# Mutating a minibinder against an Algiphilus SRPBCC family protein

The starting design was a 63-residue minibinder with an N-terminal loop and three helices, modelled against an SRPBCC family protein from Algiphilus. All structures and binding effects here came from computer evaluation of modelled interfaces, not from measurement.

Target sequence: MTDRPQHLGPLRLHFQANTRAPREAVFAFLADHDRFGTLFAPPFASKPGALIRRSATAPDGSDPNGIGSKRALRVAGLTMLEEVIVAYEPNHLIEYTATRGPIRNHLGRIVLEEDGHGGTHLDYRIWLDGKLPGLGALLGAQLKGALRGGWARAQRQLEAS

Starting design: MDVDFEDLDLSAEQRERLAEAVAREAARRRVSEEMEAFIFYVIAPVLGGNERRAREILRRYRR

Computed backbone of the complex, before any changes:
């Protein structure tokens, strides 16, 4: 994959969780570029301009969320971060990397496994460096803080369905 | 829930010091408005949503 980094920065997030929601529902949520960002939109987030939304569909046409699809964080009309999907195995694996923004050597990896009881085990890892000293560590702290609440909200919604 | 955050629970003081270091470097390098906005949206949540404090930190090192 041409956008995949040759080297990864430090591991900034390693999150594991279990849910009784079926793997297909969890995957559909995580693969949806218009829903994914809610994991990292903390309830105390500052201004309503910080949104992650789809910015491209996959070029092969079969799955709009597949390899080559993109999402972007836009704030006040400016694109702050853009990410492209570089691995996509329905119901099992999503990997993505930044194509624009203040980070490098970046990979997000989401792995879903069935738990044997109709539910799902999630393993989510993010490697990255910041393009400024200290930014990578600061972003790591922000991601961890946001995900604690964001996953709790997503899990409740997925399990209520 | 088993969550692995080995080097991660930065104290409030550590988060503030890191936010200040990032802001100093951003000012020194004269980063774009886009980068500064991104840095604000990283700093504010790390400081518990304290947007006034995040702006104070970012503005401290501006010309």
């Amino acid at each position: 994959m041409t956008d995949r980094p040759q080297h990864l920065g430090p591991l900034r997030l390693h999150f594991q969780a279990n849910t009784r929601a079926p793997r297909e529902a969890v995957f559909a949520f995580l693969a949806d570029h218009d829903r994914f960002g809610t994991l990292f939109a903390p309830p105390f987030a500052s201004k309503p301009g910080a949104l992650i939304r789809r910015s491209a569909t996959a070029p092969d046409g079969s799955d709009p969320n597949g390899i080559g699809s993109k999402r972007a964080l836009r704030v006040a009309g400016l694109t702050m971060l853009e990410e492209v999907i570089v691995a996509y195995e329905p119901n099992h694996l999503i990997e993505y990397t930044a194509t624009r923004g203040p980070i490098r050597n970046h990979l997000g990896r989401i792995v879903l496994e069935e738990d044997g009881h109709g539910g799902t085990h999630l393993d989510y890892r993010i490697w990255l460096d910041g393009k400024l000293p200290g930014l990578g560590a600061l972003l790591g702290a922000q991601l961890k803080g946001a995900l604690r609440g964001g996953w709790a909200r997503a899990q409740r919604q997925l399990e209520a369905s | 829930m088993d969550v692995d955050f080995e080097d991660l629970d930065l104290s409030a003081e550590q988060r503030e010091r890191l936010a200040e270091a990032v802001a100093r470097e951003a000012a020194r390098r004269r980063v774009s408005e886009e980068m500064e906005a991104f840095i604000f949206y990283v700093i504010a949540p790390v400081l518990g949503g304290n947007e006034r404090r995040a702006r104070e930190i970012l503005r401290r090192y501006r010309r």

The binder's N-terminal loop lay against target Leu13, Phe15, Lys144 and Arg148. Helix 1 ran along target residues 132 to 138. Helix 2 covered a largely hydrophobic surface, with binder Phe38 against target Leu73, Met80, Pro102 and Leu139. Helix 3 touched target Ser46.

## Design 1: p.Arg29Tyr and p.Val46Ala

Binder Arg29 hydrogen-bonded to the backbone of target Lys131 and rested on Leu132, while binder Val46 contacted target Leu138 and Gln142. The pair of mutations was predicted to impair binding.

Tyr29 lost the hydrogen bond and only grazed target Leu132, and the smaller Ala46 kept Leu138 alone. Either loss may have outweighed the new hydrogen bonds near the binder's N-terminus. The starting sequence remained the working design.

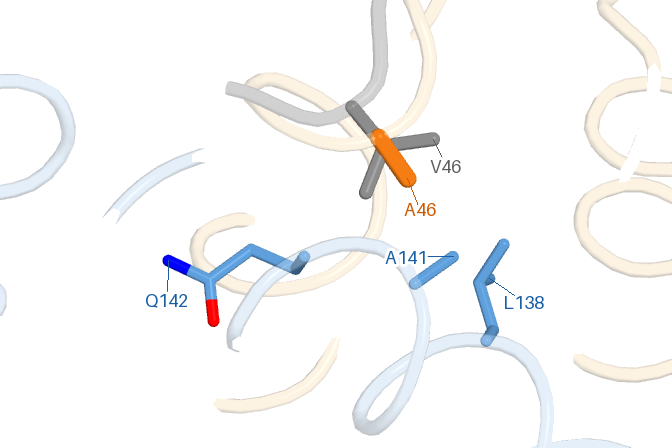
The p.Val46Ala site near target Leu138, Ala141 and Gln142, with the old side chain gray, the new one orange and target residues blue. Throughout, dashed lines are the polar contacts of just the one model drawn; only those that persist from model to model count as bonds in the text.

## Design 2: p.Val3Leu and p.Phe5Arg

In the binder's loop, Val3 touched target Phe15, and Phe5 lay against target Leu13, Lys144 and Arg148. Together, the mutations were predicted to improve binding, and this became the working design.

Arg5 found no stable partner, but the loop settled differently. Binder Leu3 and Leu8 made backbone hydrogen bonds with target Arg12 and Lys144, respectively, while binder Glu6 reached target Leu11 and binder Arg15 reached target Ala141. The rearrangement may explain the gain, though neither mutation can be credited alone.

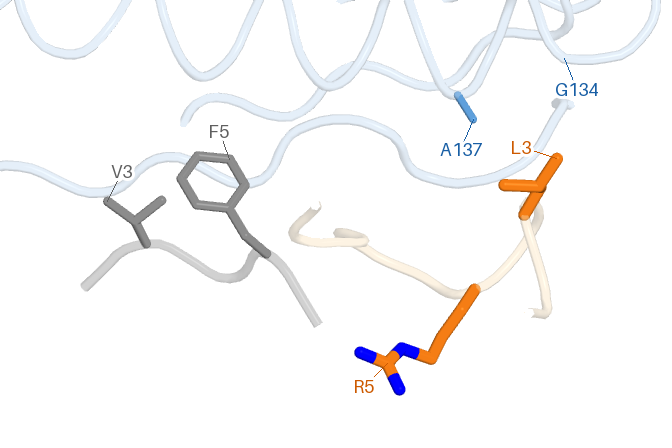
The p.Phe5Arg and p.Val3Leu sites near target Gly134 and Ala137, with the old binder laid onto the new pose.

## Design 3: p.Arg15Phe and p.Val31Gln

Binder Arg15, in helix 1, leaned on target Ala141, and binder Val31, in the following loop, on target Leu132. This combination was predicted to impair binding severely and was dropped.

Phe15 of the binder spread across target Leu138, Ala141 and Gln142, and Gln31 still touched target Leu132. These contacts did not explain the result: a longer set of neighbors need not mean a better interface.

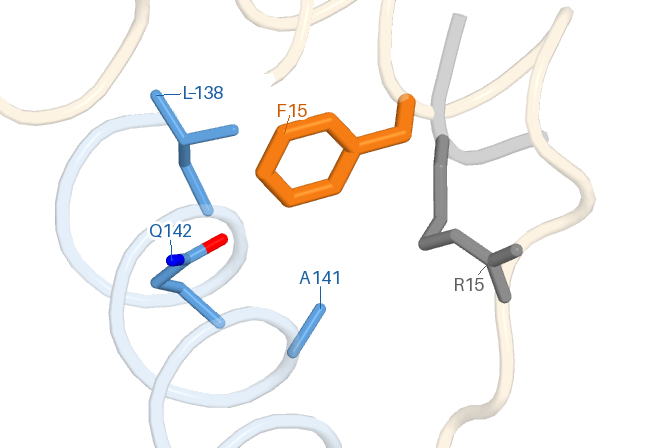
The p.Arg15Phe site beside target Leu138, Ala141 and Gln142.

## Design 4: p.Asp7Asn and p.Val42Ile

Binder Asp7 paired its backbone with that of target Leu11 and formed a salt bridge with target Lys144. Binder Val42 sat on target Leu138 and Leu139. Changing both was predicted to impair binding, so the working design stood.

Neutral Asn7 kept the backbone pairing but exchanged the salt bridge for hydrogen bonds, and Ile42 met the same leucines. The lost charge pair or the extra bulk may have been costly, despite a new salt bridge between binder Glu34 and target Arg100.

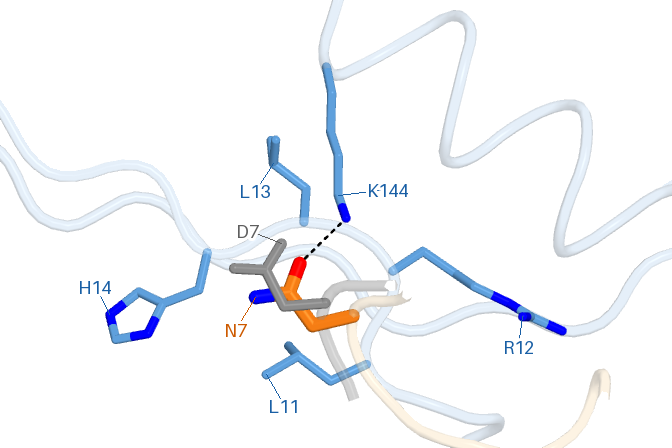
The p.Asp7Asn site with target Leu11 through His14 and Lys144.

## Design 5: p.Tyr41Gln

Binder Tyr41, in helix 2, contacted target Lys47, Val75 and Met80. Its replacement was predicted to leave binding about the same and was not kept.

Gln41 merely brushed target Val75, while binder Val42 picked up target Gln142. The aromatic ring apparently contributed less than its contacts suggested.

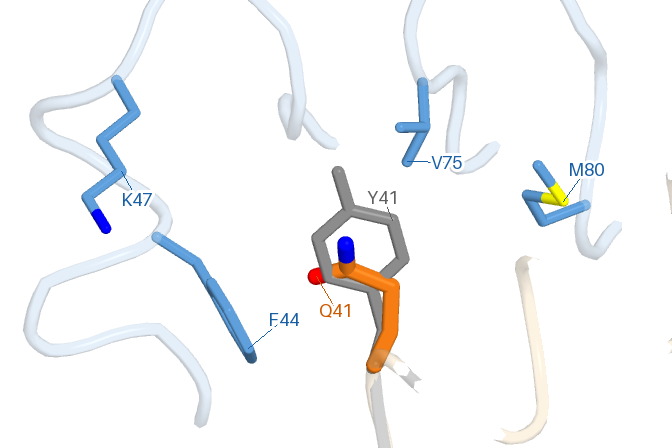
The p.Tyr41Gln site among target Phe44, Lys47, Val75 and Met80.

## Design 6: p.Leu18Ile and p.Met35Asp

Binder Leu18 lay on target Gly134, Ala137 and Leu138, and binder Met35 on target Pro102. The predicted effect of the pair was to improve binding, and both mutations entered the working design.

Ile18 kept target Gly134 and Leu138, and Asp35 stayed against target Pro102. Binder Arg29 regained its hydrogen bond to target Lys131, binder Glu34 reached target Thr79, and binder Phe38 reached target Leu81, although helix 1 shed some contacts. Aspartate has no obvious affinity for proline, so the benefit may have come from reseating the helices.

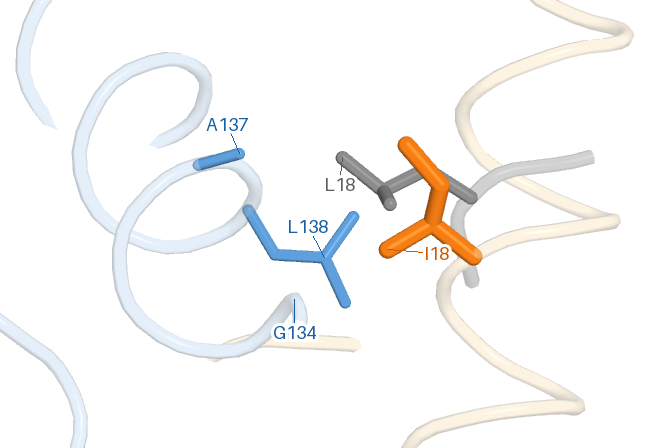
The p.Leu18Ile site against target Gly134, Ala137 and Leu138.

## Design 7: p.Ala26Pro

Binder Ala26, within helix 1, had only a glancing contact with target Leu132. Proline here was predicted to impair binding severely and was rejected.

The variant could not be placed reliably on the target. Proline lacks the amide hydrogen needed for helical hydrogen bonding, and it probably distorted this stretch of helix 1.

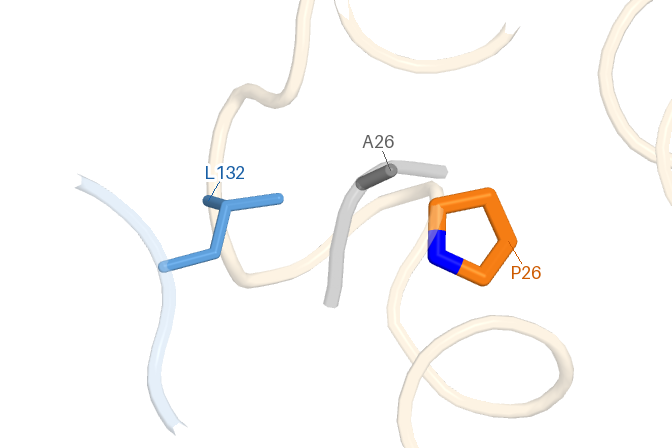
The p.Ala26Pro site near target Leu132, with the variant laid onto the earlier design's pose.

## Design 8: p.Glu6Lys

Binder Glu6 rested against target Leu11. Reversing its charge made essentially no difference to predicted binding, and glutamate stayed.

Lys6 had no lasting contact, and the backbone hydrogen bonds from binder Leu3 and Leu8 disappeared. An unfavorable approach between binder Asp4 and target Asp129 also vanished, and helix 2 gained contacts, so the effects may have cancelled.

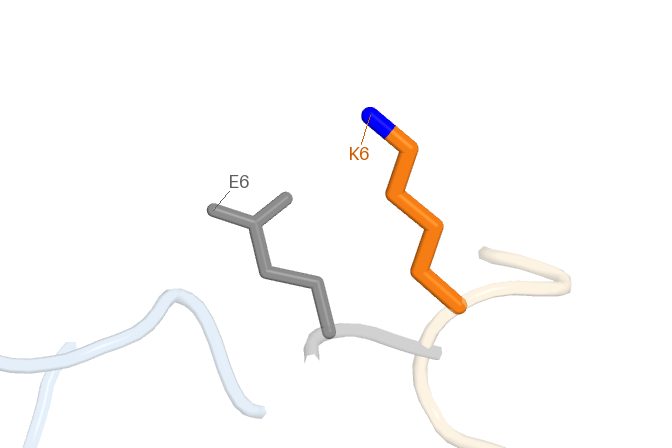
The p.Glu6Lys site, with the old binder laid onto the new pose and no target residue close enough to draw.

## Design 9: p.Leu3Trp and p.Val42Ile

Binder Leu3 made a backbone hydrogen bond to target Arg12 and touched Ala137, while binder Val42 sat among target Leu135, Leu138 and Leu139. The double mutation was predicted to impair binding and was set aside.

Trp3 found no settled place on the target. Ile42 gained a backbone hydrogen bond to target Gln142 but lost Leu135. Since design 4 also carried Ile42, this position may have little room for a larger side chain, though the mutation was never tested alone.

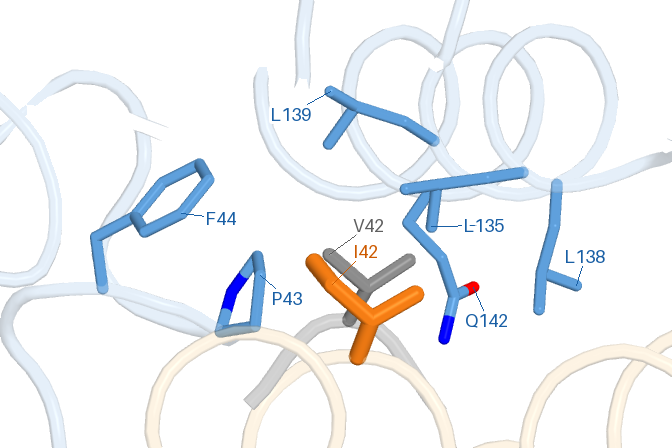
The p.Val42Ile site with target Phe44, Leu135, Leu138, Leu139 and Gln142.

## Design 10: p.Glu34Asp and p.Ile43Lys

In helix 2, binder Glu34 contacted target Leu78 and Thr79, and binder Ile43 just reached target Leu138. These mutations were predicted to impair binding greatly, and neither was retained.

No trustworthy binding pose emerged. Aspartate is shorter and less suited to helices than glutamate, while lysine put a charge near a hydrophobic surface. Either could have unsettled helix 2.

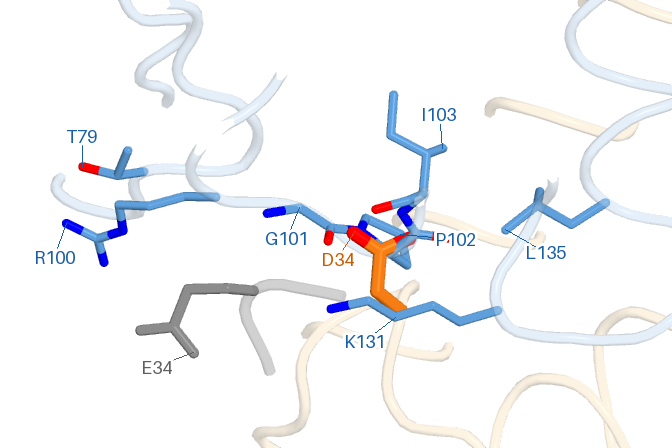
The p.Glu34Asp site near target Thr79, Arg100 and Pro102, with the variant laid onto the earlier design's pose.

## Design 11: p.Ile39Val and p.Pro45Ala

Binder Ile39 packed against target Leu135, and binder Pro45 against target Gln142. Trimming both was predicted to impair binding sharply, leaving the working design unchanged.

The placement of the binder became uncertain. Removing a carbon at position 39 might have loosened hydrophobic packing, but its effect could not be separated from that of Ala45.

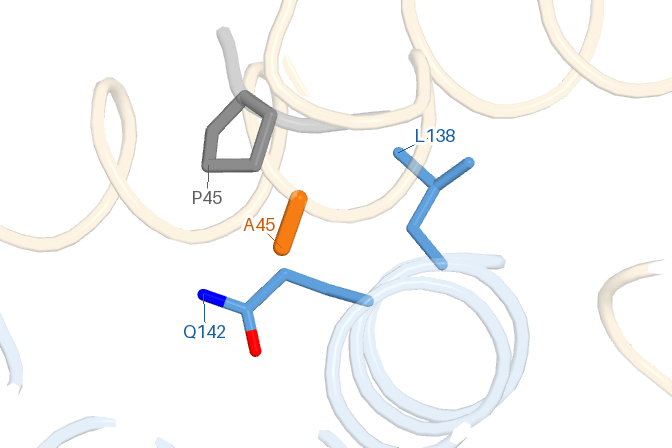
The p.Pro45Ala site near target Leu138 and Gln142, with the variant laid onto the earlier design's pose.

## Design 12: p.Leu3Met

Binder Leu3 still lay by target Arg12 and Ala137. With methionine in its place, predicted binding was about the same, and leucine was kept.

Met3 moved to target Phe15, Lys144 and Arg148, and binder Glu6 and Leu8 lost their links to the target. The loop seemed to have alternative arrangements of similar worth.

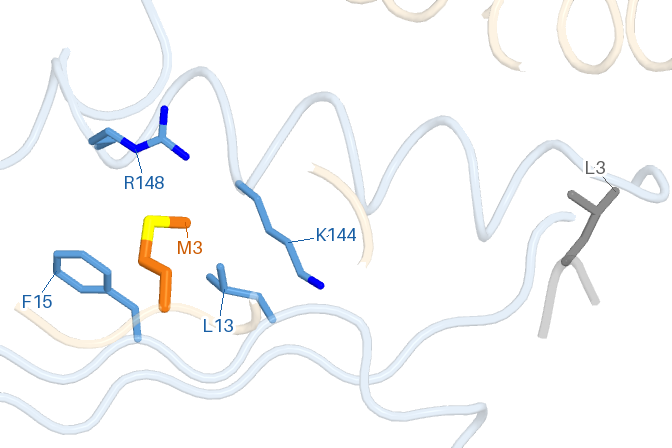
The p.Leu3Met site with target Leu13, Phe15, Lys144 and Arg148, with the old binder laid onto the new pose.

## Design 13: p.Leu3Asn and p.Ala19Asn

Asparagine replaced both binder Leu3, beside target Arg12 and Ala137, and binder Ala19, which skimmed target Leu138. The pair was predicted to impair binding severely and was discarded.

Modelling gave no dependable pose. Both mutations placed polar amides near nonpolar target residues, and asparagine also forms helices less readily than alanine. Either site could have been responsible.

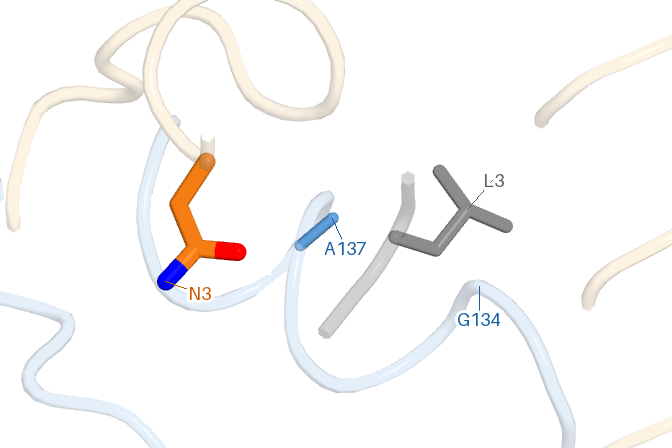
The p.Leu3Asn site near target Gly134 and Ala137, with the variant laid onto the earlier design's pose.

## Design 14: p.Ala19Gly and p.Val22Ile

Binder Ala19 lay at the edge of target Leu138, and binder Val22 sat on target Gly134 and Leu135. Mutating them together was predicted to impair binding, so both original residues stayed.

Gly19 remained peripheral and Ile22 added target Leu138, but binder Val46 lost target Ala141 and Gln142. Glycine may have loosened helix 1, or isoleucine may have shifted the binder, outweighing new polar contacts elsewhere.

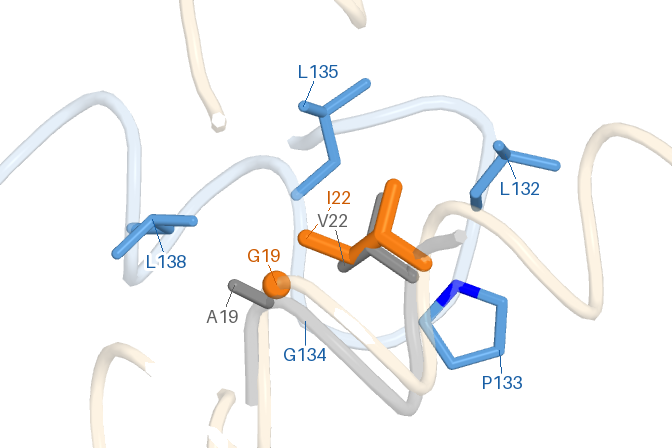
The p.Val22Ile and p.Ala19Gly sites along target Leu132 through Leu135 and Leu138.

## Design 15: p.Gly49Glu

Binder Gly49, in the loop after helix 2, had no regular contact with the target. Glutamate there was predicted to impair binding greatly and was not adopted.

Glu49 also stayed clear of the target, yet binder Ile18, Val42 and Pro45 lost target Leu138, Leu135 and Gln142, respectively, while other contacts formed. Glycine permits backbone angles that other residues resist, so this turn may have needed it to position the helices.

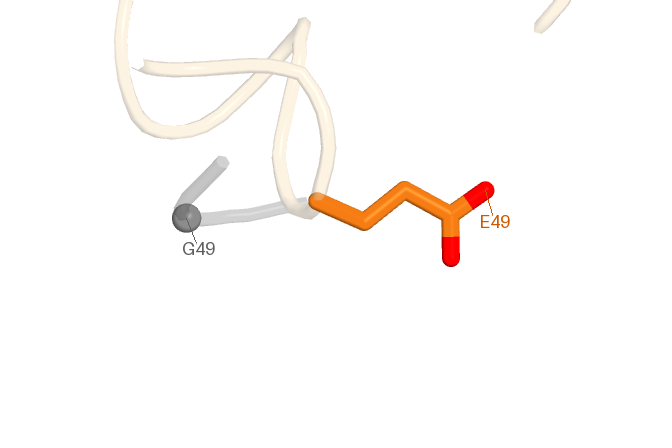
The p.Gly49Glu site, with the old binder laid onto the new pose and no target residue within drawing range.

## Design 16: p.Leu10Pro

Binder Leu10, in the N-terminal loop, touched target Ala137. Proline left predicted binding essentially unchanged and was not carried forward.

Pro10 lost that contact, but binder Leu8 took it over, and binder Leu3 moved onto target Pro133 and Gly134. The loop apparently compensated by repacking, even as it gave up backbone hydrogen bonds.

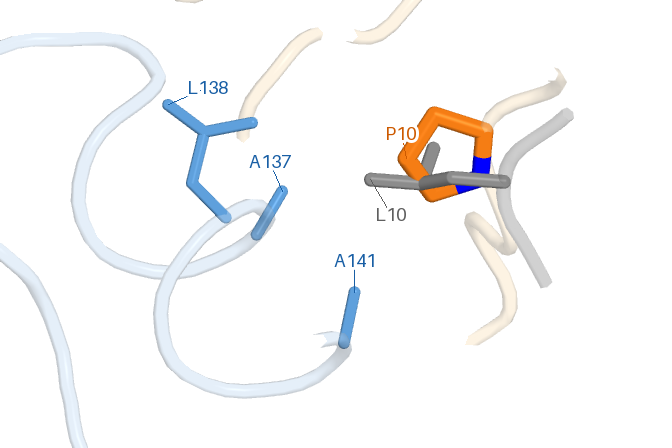
The p.Leu10Pro site near target Ala137, Leu138 and Ala141.

## Design 17: p.Tyr41Phe and p.Glu51Asn

Binder Tyr41 contacted target Pro48, Val75 and Met80, and binder Glu51, in helix 3, grazed target Ser46. The combination was predicted to impair binding, and the working design was retained.

Phe41 kept target Met80 but shifted toward Pro43 and Phe44, while Asn51 made no persistent contact. Binder Val46 lost target Ala141 and Gln142. Glutamine had been tolerated at position 41, so the cost may have come from this shift or from Asn51, rather than from a need for tyrosine.

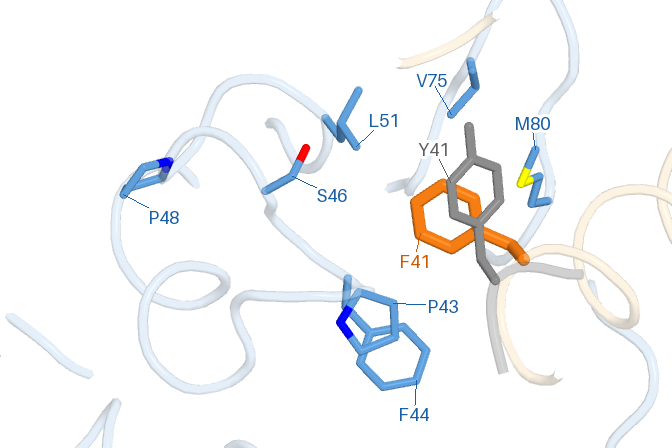
The p.Tyr41Phe site among target Pro43, Phe44, Pro48, Val75 and Met80.

## Design 18: p.Pro45Gly

Binder Pro45, in helix 2, rested on target Gln142. Glycine was predicted to improve binding, and this became the working design.

Gly45 hardly touched target Gln142, and binder Val42 lost target Leu135, so the contacts did not explain the gain. Glycine may have relieved backbone strain or crowding. Proline was evidently dispensable, which suggests that design 11 suffered from Val39 or from something particular to alanine here.

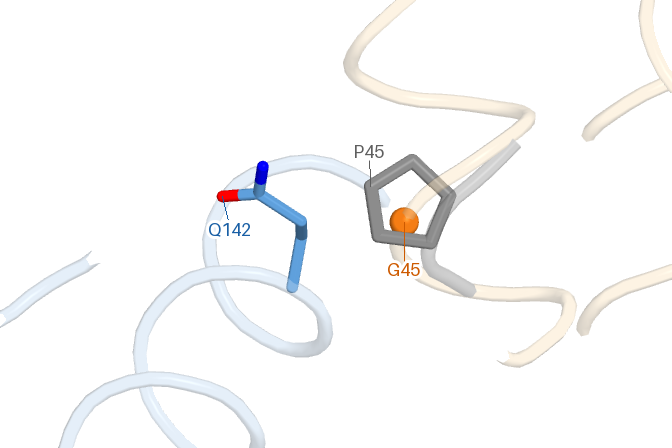
The p.Pro45Gly site beside target Gln142.

## The final design

Design 18 was the best overall, carrying p.Val3Leu, p.Phe5Arg, p.Leu18Ile, p.Met35Asp and p.Pro45Gly. It was predicted to bind far better than the starting design, with a confidently modelled interface.

Final sequence: MDLDREDLDLSAEQRERIAEAVAREAARRRVSEEDEAFIFYVIAGVLGGNERRAREILRRYRR

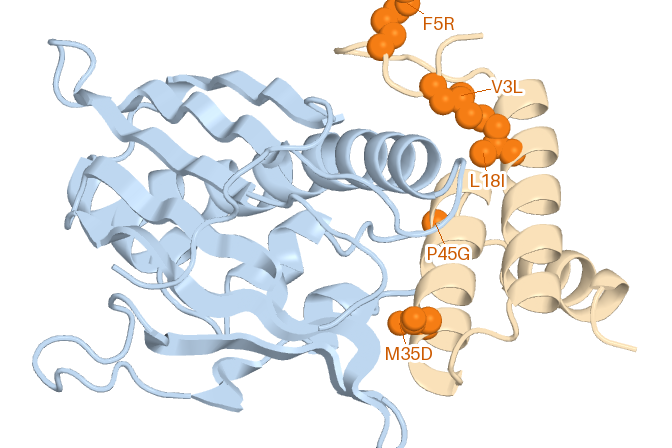
The whole final complex, with the target pale blue, the binder pale orange and side chains that differ from the start as orange spheres.

## What this target wants from a binder

The predictions favored moderately sized hydrophobic side chains along the target's Gly134 to Leu139 stretch, supplied by binder Ile18, Val22, Ile39, Val42 and Val46. Binder Phe38 bridged target Met80, Leu81, Pro102 and Leu139, though it was never varied. At the edges, the favored design had Arg29 hydrogen-bonding to target Lys131, Val31 on target Leu132, Glu34 on target Leu78 and Thr79, and Asp35 on target Pro102.

The binder's N-terminal loop was more forgiving, accepting leucine or methionine at position 3 and changes at 6 and 10. Position 41 did not need an aromatic ring.

Single mutations gave the clearest advice: the predictions favored glycine over proline at binder position 45, glycine over glutamate at 49, and no proline at 26. Paired mutations argued more tentatively against enlarging binder positions 22 and 42, shrinking 34, 39 and 46, or placing polar side chains at 3, 19 and 43. Added contacts alone were a poor guide to predicted binding.